# A nanobody against a DUF2693 domain-containing protein

Target, a DUF2693 domain-containing protein: MKRTDLSIIMRTAWQMCRATGVTFAECLHKAWQVFKLKIKMRAGIVQFFYLKSSTGELRQAFGTLKDDLCPETKGDDRKPNKHLVTYYDTVAEGWRSFRMFNFVKVI

Starting nanobody, numbered sequentially along the chain: EVKLVESGGGLVQPGGSLRLSCAASGSIFGFFVMGWYRQTPGKQRDLVADIFPFDITRYGDSVKGRFTISRDNTKNTVYLQMNSLKPEDTAVYYCYGEDISGNEYWGQGTQVTVSS

Predicted starting complex, target first:
């Protein structure tokens, strides 16, 4: 395991724990799930589910972070919002974000 | 090729104890998380416990305080100590692991039966 990957996951979990009040162990699990999702999205289109923060309703997404599948954007990937996951939704044909803790699963 | 092999299952009376072992055929240094899931017929696999780097552990609500997960990196083995067993703990217990690349590895499962 690379130390950089471990550090990112642990820091993400800590930030999530402070923001939600959920135990560090549960936040670490969620941070790990999101880390894996981002790896998969950099490789292609991923089907996954999350809860919308406004309604609590489940959303199915077909999202990607692969460079050649995303429209060119500037500054968007520099946002340091540690609470959000941003992805290009291939069905909606646009960028979307969700709260990292609301991630449910990958298909 | 990494293989996970469970052992230690069996029949036990309510209130009894069992210790499950999961031996990896390769090094466990490549795993970010290892753990145990259990399954009863007709249901999805449920988390029992998992263990992350620095021995950070997570438990399912129904087993908190009764089960303890641990590991021995020198033996490439993960343990599940199960105390105060109840009939509802009856299931097939699966060892599993995830490497940093997201690859999942599952054992064949070991039956635990809690019955008088």
């Amino acid at each position: 395991m690379k130390r950089t990957d471990l550090s990112i996951i642990m820091r993400t979990a800590w930030q999530m724990c402070r923001a939600t009040g959920v135990t560090f162990a549960e936040c670490l699990h969620k941070a790990w799930q999101v880390f894996k999702l981002k790896i998969k999205m950099r490789a292609g289109i991923v089907q996954f589910f999350y809860l919308k923060s406004s309604t609590g309703e489940l959303r199915q997404a077909f999202g990607t972070l692969k460079d050649d599948l995303c429209p060119e954007t500037k500054g968007d990937d520099r946002k340091p919002n540690k609470h959000l996951v941003t992805y290009y939704d291939t069905v909606a044909e646009g960028w979307r974000s969700f709260r990292m803790f609301n991630f449910v699963k990958v298909i | 090729e990494v293989k996970l092999v469970e052992s230690g299952g069996g029949l036990v009376q309510p209130g009894g104890s069992l210790r499950l072992s999961c031996a990896a055929s390769g090094s466990i240094f490549g795993f970010f998380v290892m753990g145990w899931y259990r399954q009863t017929p007709g249901k999805q696999r449920d988390l029992v416990a998992d263990i992350f780097p620095f021995d950070i552990t997570r438990y399912g609500d129904s087993v908190k305080g009764r089960f303890t997960i641990s590991r021995d990196n020198t033996k490439n083995t993960v343990y599940l100590q199960m105390n105060s067993l109840k009939p509802e703990d009856t299931a097939v217990y699966y060892c599993y692991g995830e490497d940093i690349s997201g690859n999942e590895y599952w054992g064949q499962g070991t039956q635990v039966t809690v019955s008088s």

All structures and changes in binding described here are computed predictions, not measurements.

## CDR2 and the contacts around target W32

The first candidate makes F52->Y in the binder's CDR2, where the phenylalanine lies against target L28, H29 and W32. It is predicted to bind more weakly than the starting sequence, with no reliable pose. The added hydroxyl may be hard to accommodate in this version of the interface.

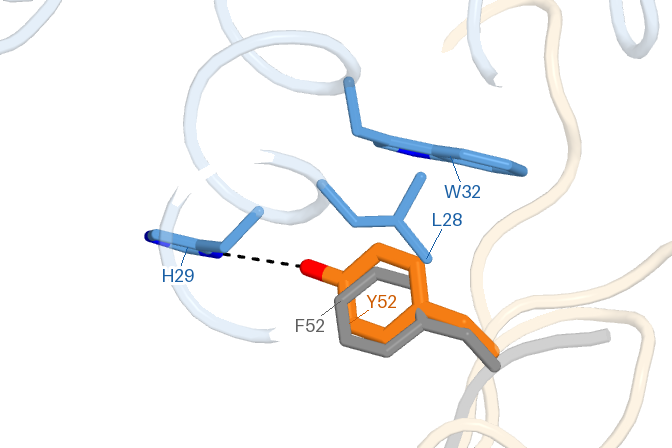
F52->Y beside target L28, H29 and W32, with the old side chain gray, the new one orange and target residues blue. Dashes in these pictures mark polar contacts in a single prediction; a bond that most other predictions lack is treated as absent in the text.

Next door, P53->D replaces a binder proline that touches target L6. Predicted binding is worse, and the nanobody cannot be placed with confidence. A carboxylate probably pays for losing water beside a leucine that offers nothing in return.

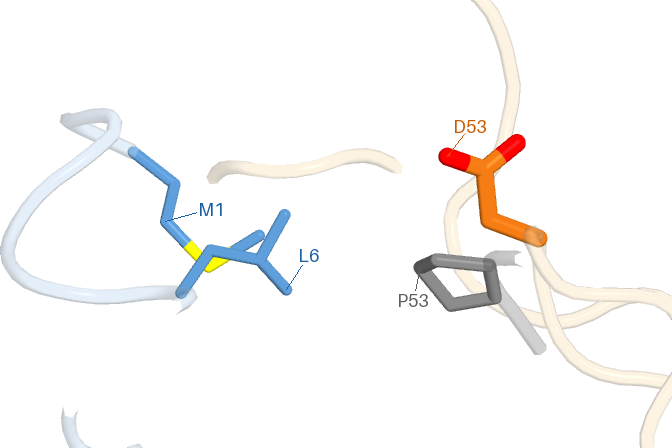
P53->D near target M1 and L6.

F32->W, E98->S and D99->E come together. Binder F32 contacts target M1, L6, I9 and W32, while D99 only grazes W32. Binder E98 rests on and hydrogen-bonds to W32 and forms a salt bridge with target K36. The candidate is predicted to bind worse, and its pose is uncertain. Serine cannot keep the salt bridge and tryptophan may crowd its neighbours, but the effects cannot be separated.

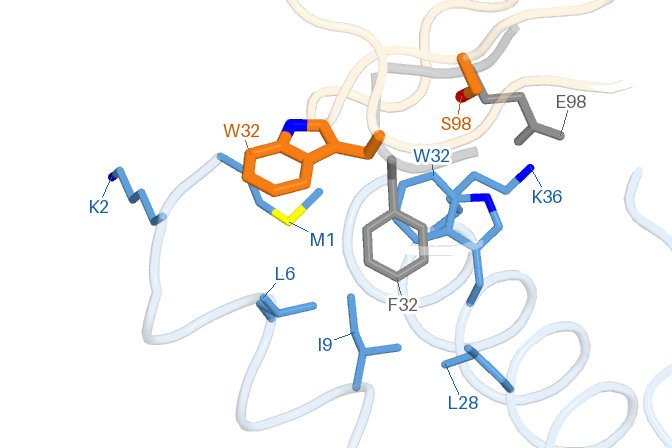
F32->W and E98->S, laid onto the parent's pose, with target M1, K2, L6, I9, L28, W32 and K36.

I56->G removes the binder side chain covering target F24, A25 and L28. Weaker binding is predicted, without a dependable structure. Glycine likely leaves this hydrophobic patch uncovered and may loosen CDR2.

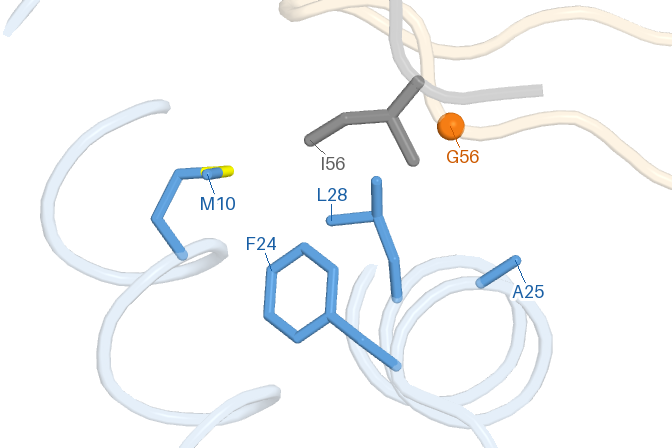
I56->G with target M10, F24, A25 and L28.

## The hydrophobic patch around target L6 and M10

P53->I changes the binder's contact with target L6 to a branched aliphatic residue. This candidate is predicted to bind more tightly and becomes the parent sequence. I53 still touches L6, while binder F32 gives up its own contact there. Isoleucine plausibly offers the leucine more nonpolar surface than proline, without the cost of aspartate's charge.

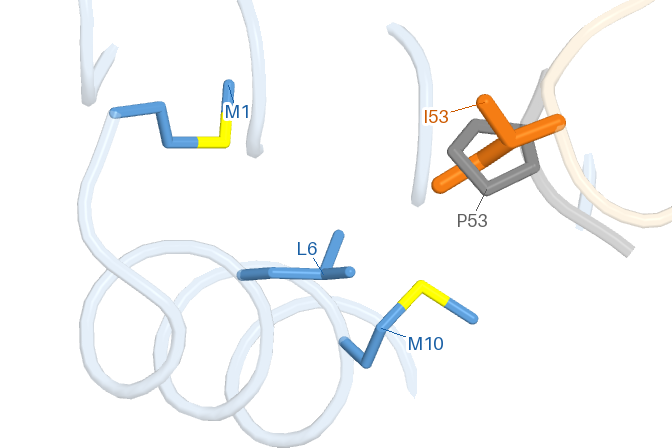
P53->I with target M1, L6 and M10.

Now I56->F, R58->V and I100->D are combined. Binder I56 covers target F24, A25 and L28, and I100 touches M1. R58 lies along target A25, E26 and H29, with a salt bridge to E26 and a hydrogen bond to H29. The result is predicted to bind far worse, and no convincing pose emerges. Losing arginine's polar bonds, adding bulk at 56 or putting charge beside a methionine could each contribute.

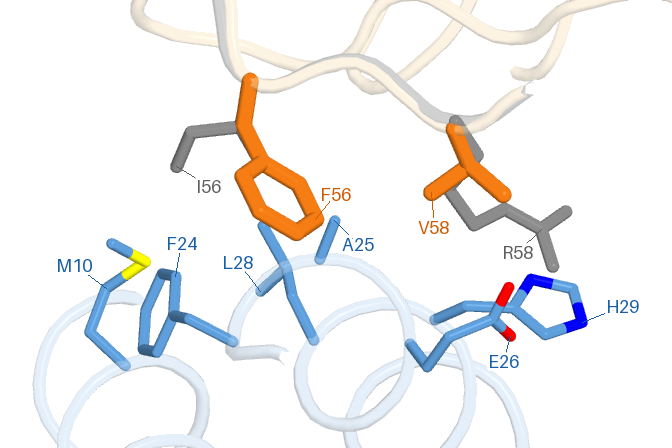
I56->F and R58->V, laid onto the parent's pose, with target M10, F24, A25, E26, L28 and H29.

F54->N exchanges the binder ring resting on target M10 for a small amide. Predicted binding is much weaker, and the arrangement of the chains is unresolved. Methionine packs well against aromatic faces, and asparagine is probably too short and polar to substitute.

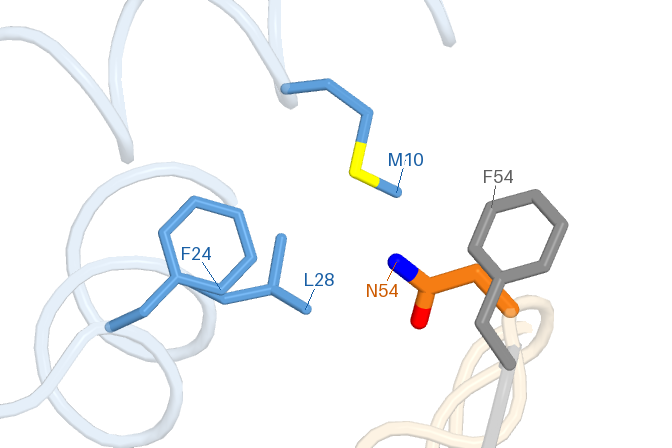
F54->N with target M10, F24 and L28.

F32->L, I53->V and I100->M exchange hydrophobic residues for others. In the parent sequence, binder F32 meets target M1, I9, L28 and W32, I53 meets L6, and I100 meets M1. This combination is predicted to bind worse. The nanobody shifts, leaving L32 and M100 without stable contacts, while V53 stays on target L6 and binder F54 joins it. Losing the ring at 32 might release an anchor, though that mutation is not tested alone.

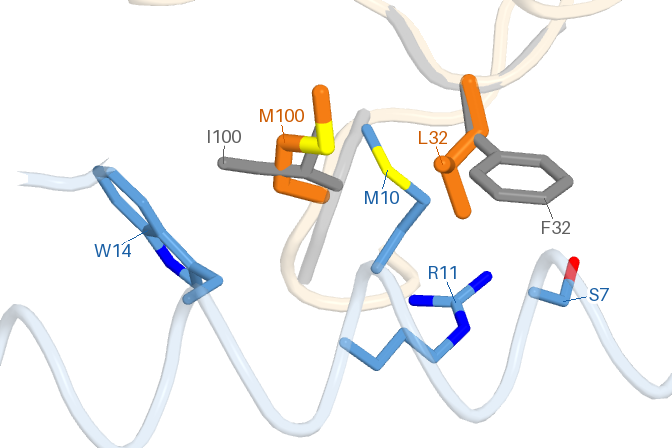
F32->L and I100->M, with the old binder laid onto the new pose, near target S7, M10, R11 and W14.

## The helical surface around target E26 and H29

In CDR1, V33->P alters a binder valine that just brushes target W32. The candidate is predicted to bind more weakly. P33 contacts target H29 and W32, binder D50 gains a hydrogen bond to H29, and F52 and I53 reach W32 and L28, respectively. Binder R58, however, no longer packs against E26. These mostly added contacts do not explain the outcome; proline may strain the backbone.

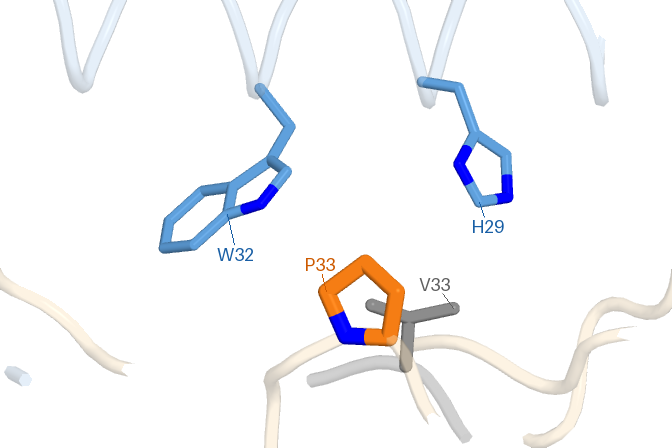
V33->P beside target H29 and W32.

R58->E reverses the charge of the binder residue that pairs with target E26, hydrogen-bonds to H29 and touches A25. Far weaker binding is predicted, with no trustworthy pose. The likely cause is that glutamate turns the attraction to E26 into repulsion.

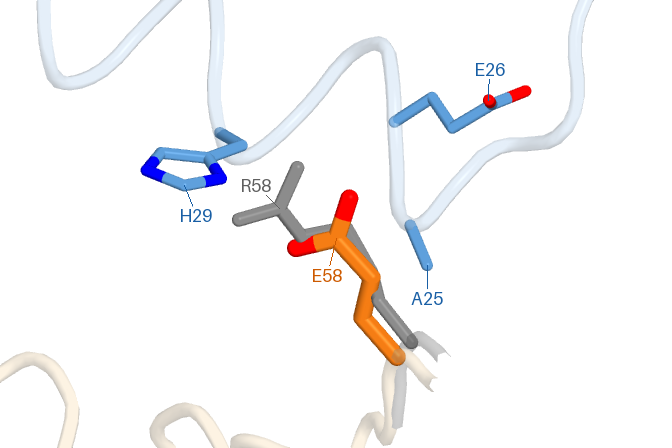
R58->E with target A25, E26 and H29.

Another candidate carries V33->S, F54->M and D99->T. Binder V33 and D99 only skim target W32, whereas F54 sits on M10. It is predicted to bind much worse and finds no settled position. Losing the ring at 54 would fit the asparagine result, although either other mutation could disturb its loop.

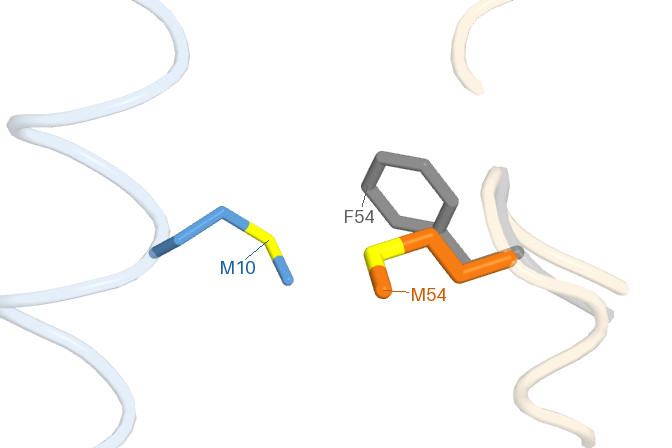
F54->M beside target M10.

F52->W enlarges the binder ring that now contacts target L28 and H29. The prediction is for much weaker binding, with the pose left in doubt. The indole may be too wide for the space against this helix.

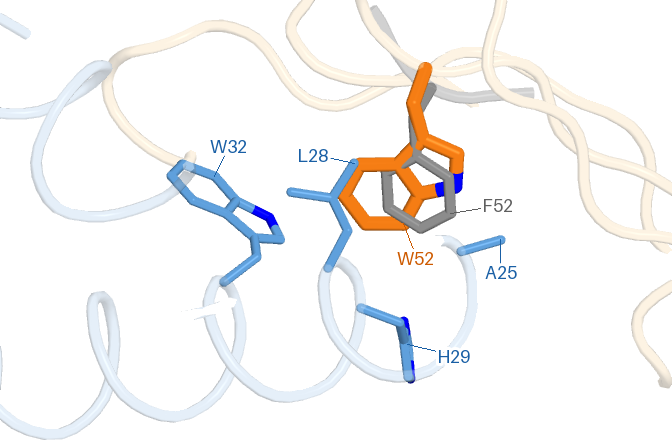
F52->W with target A25, L28, H29 and W32.

## CDR3, target M1 and the lysines K36 and K40

I100->M is tried alone, at the binder position touching target M1. It is predicted to bind better and joins I53 in the parent sequence. M100 keeps the same partner, so the contacts give no clear explanation, though a flexible, unbranched chain may fit more comfortably. The earlier loss with M100 therefore probably depended on its companion mutations.

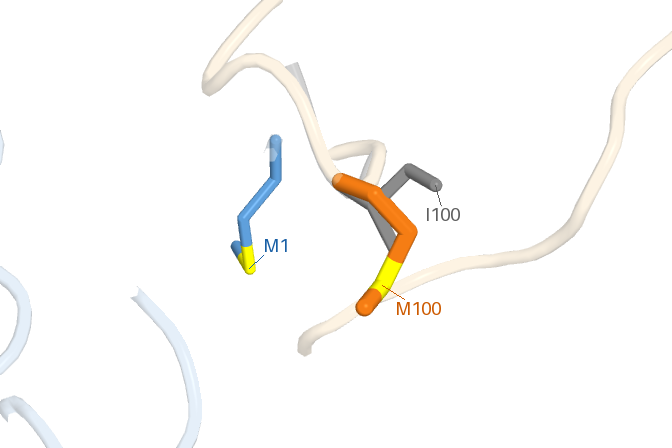
I100->M beside target M1.

F52->Y returns, accompanied by E98->D and G102->V. Binder F52 contacts target L28 and H29, E98 engages W32 and K36, and G102 hardly reaches those two. The candidate is predicted to bind more tightly, and all three mutations enter the parent sequence.

Y52 adds a hydrogen bond to target H29 and a contact with W32. D98 keeps the hydrogen bond to W32 and the salt bridge to K36, and packs against both. V102 rests on target F35 and K36, and binder E104 gains salt bridges to K36 and K40. A closer fit of CDR3 could explain the gain, but no single mutation can be credited. Tyrosine alone was unfavorable in the starting sequence, so its value seems to depend on its surroundings.

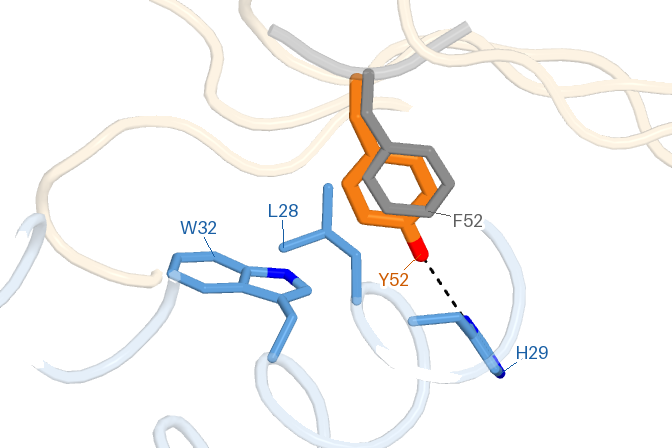
F52->Y with target L28, H29 and W32.

Y52->F, F54->W and D98->V follow. Binder Y52 hydrogen-bonds to target H29, F54 covers M10, and D98 bonds to W32 and K36. Predicted binding is far worse, and no pose is well supported. The mutations remove the polar groups at 52 and 98 and may overfill the site at M10; which matters most is unclear.

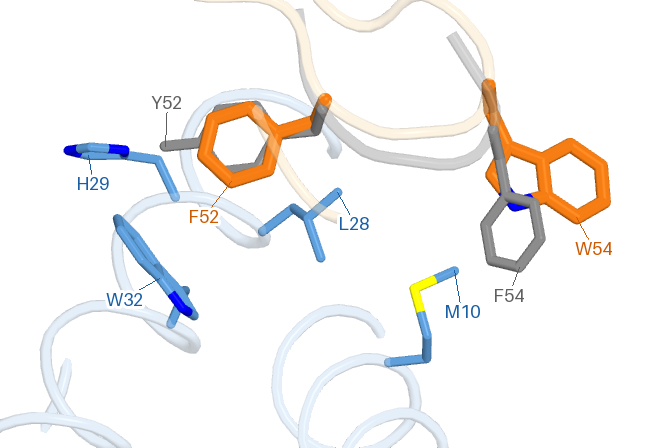
Y52->F and F54->W with target M10, L28, H29 and W32.

Y52->F is also combined with M100->D and V102->L. Besides Y52's bond to target H29, this affects the binder's packing on M1 through M100, and on F35 and K36 through V102. The candidate is predicted to bind much more weakly and lacks a credible pose. Aspartate at 100 again accompanies a large loss, suggesting that charge suits M1 poorly, but the missing hydroxyl or longer leucine could also be responsible.

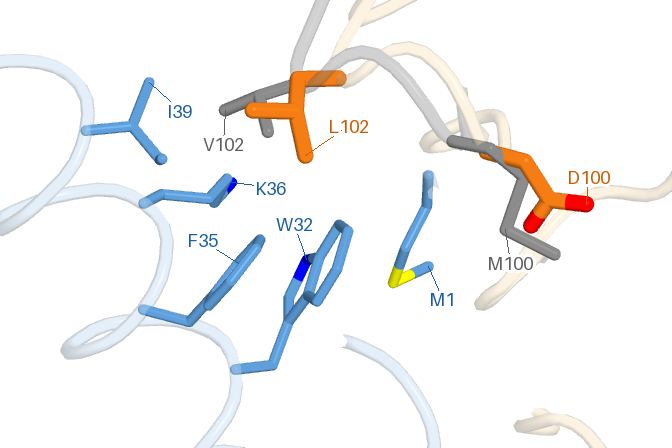
V102->L and M100->D with target M1, W32, F35, K36 and I39.

D98->R replaces the binder acid that hydrogen-bonds to target W32 and pairs with K36. Much worse binding is predicted, and the complex cannot be modelled reliably. Arginine probably repels K36, and its length may crowd W32.

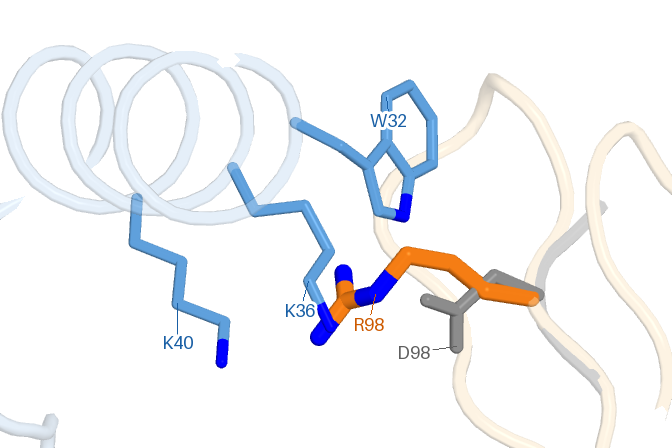
D98->R, laid onto the parent's pose, with target W32, K36 and K40.

## What the target wants from a binder

The best design carries F52->Y, P53->I, E98->D, I100->M and G102->V. It has a confidently modelled interface and is predicted to bind far more tightly than the starting nanobody.

Its sequence: EVKLVESGGGLVQPGGSLRLSCAASGSIFGFFVMGWYRQTPGKQRDLVADIYIFDITRYGDSVKGRFTISRDNTKNTVYLQMNSLKPEDTAVYYCYGDDMSVNEYWGQGTQVTVSS

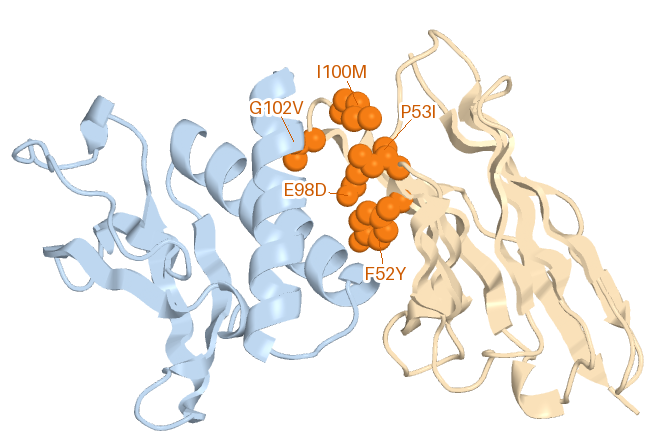
The whole final complex, with the target pale blue, the binder pale orange and side chains that differ from the start as orange spheres.

The predictions favor hydrophobic cover across the target's helices: binder F32 on M1, L28 and W32, F54 on M10, I56 on F24, A25 and L28, and M100 on M1. Isoleucine is preferred at binder position 53, although its contact with L6 is not evident in the final model. Position 52 suits a single aromatic ring, with tyrosine bonding to target H29 in the design that also has D98 and V102.

Around this cover, the predictions favor complementary charges. Binder R58 pairs with target E26 and hydrogen-bonds to H29. In CDR3, an acid at 98 engages target W32 and K36, E104 bridges K36 and K40, Y96 hydrogen-bonds to K36, and V102 packs against F35 and K36.

The clearest things to avoid, by these predictions, are charge reversal at binder positions 58 or 98, tryptophan at 52 and a small polar residue at 54. Aspartate at 53, glycine at 56 and proline at 33 are also disfavored, while the case against aspartate at 100 rests only on combined mutations.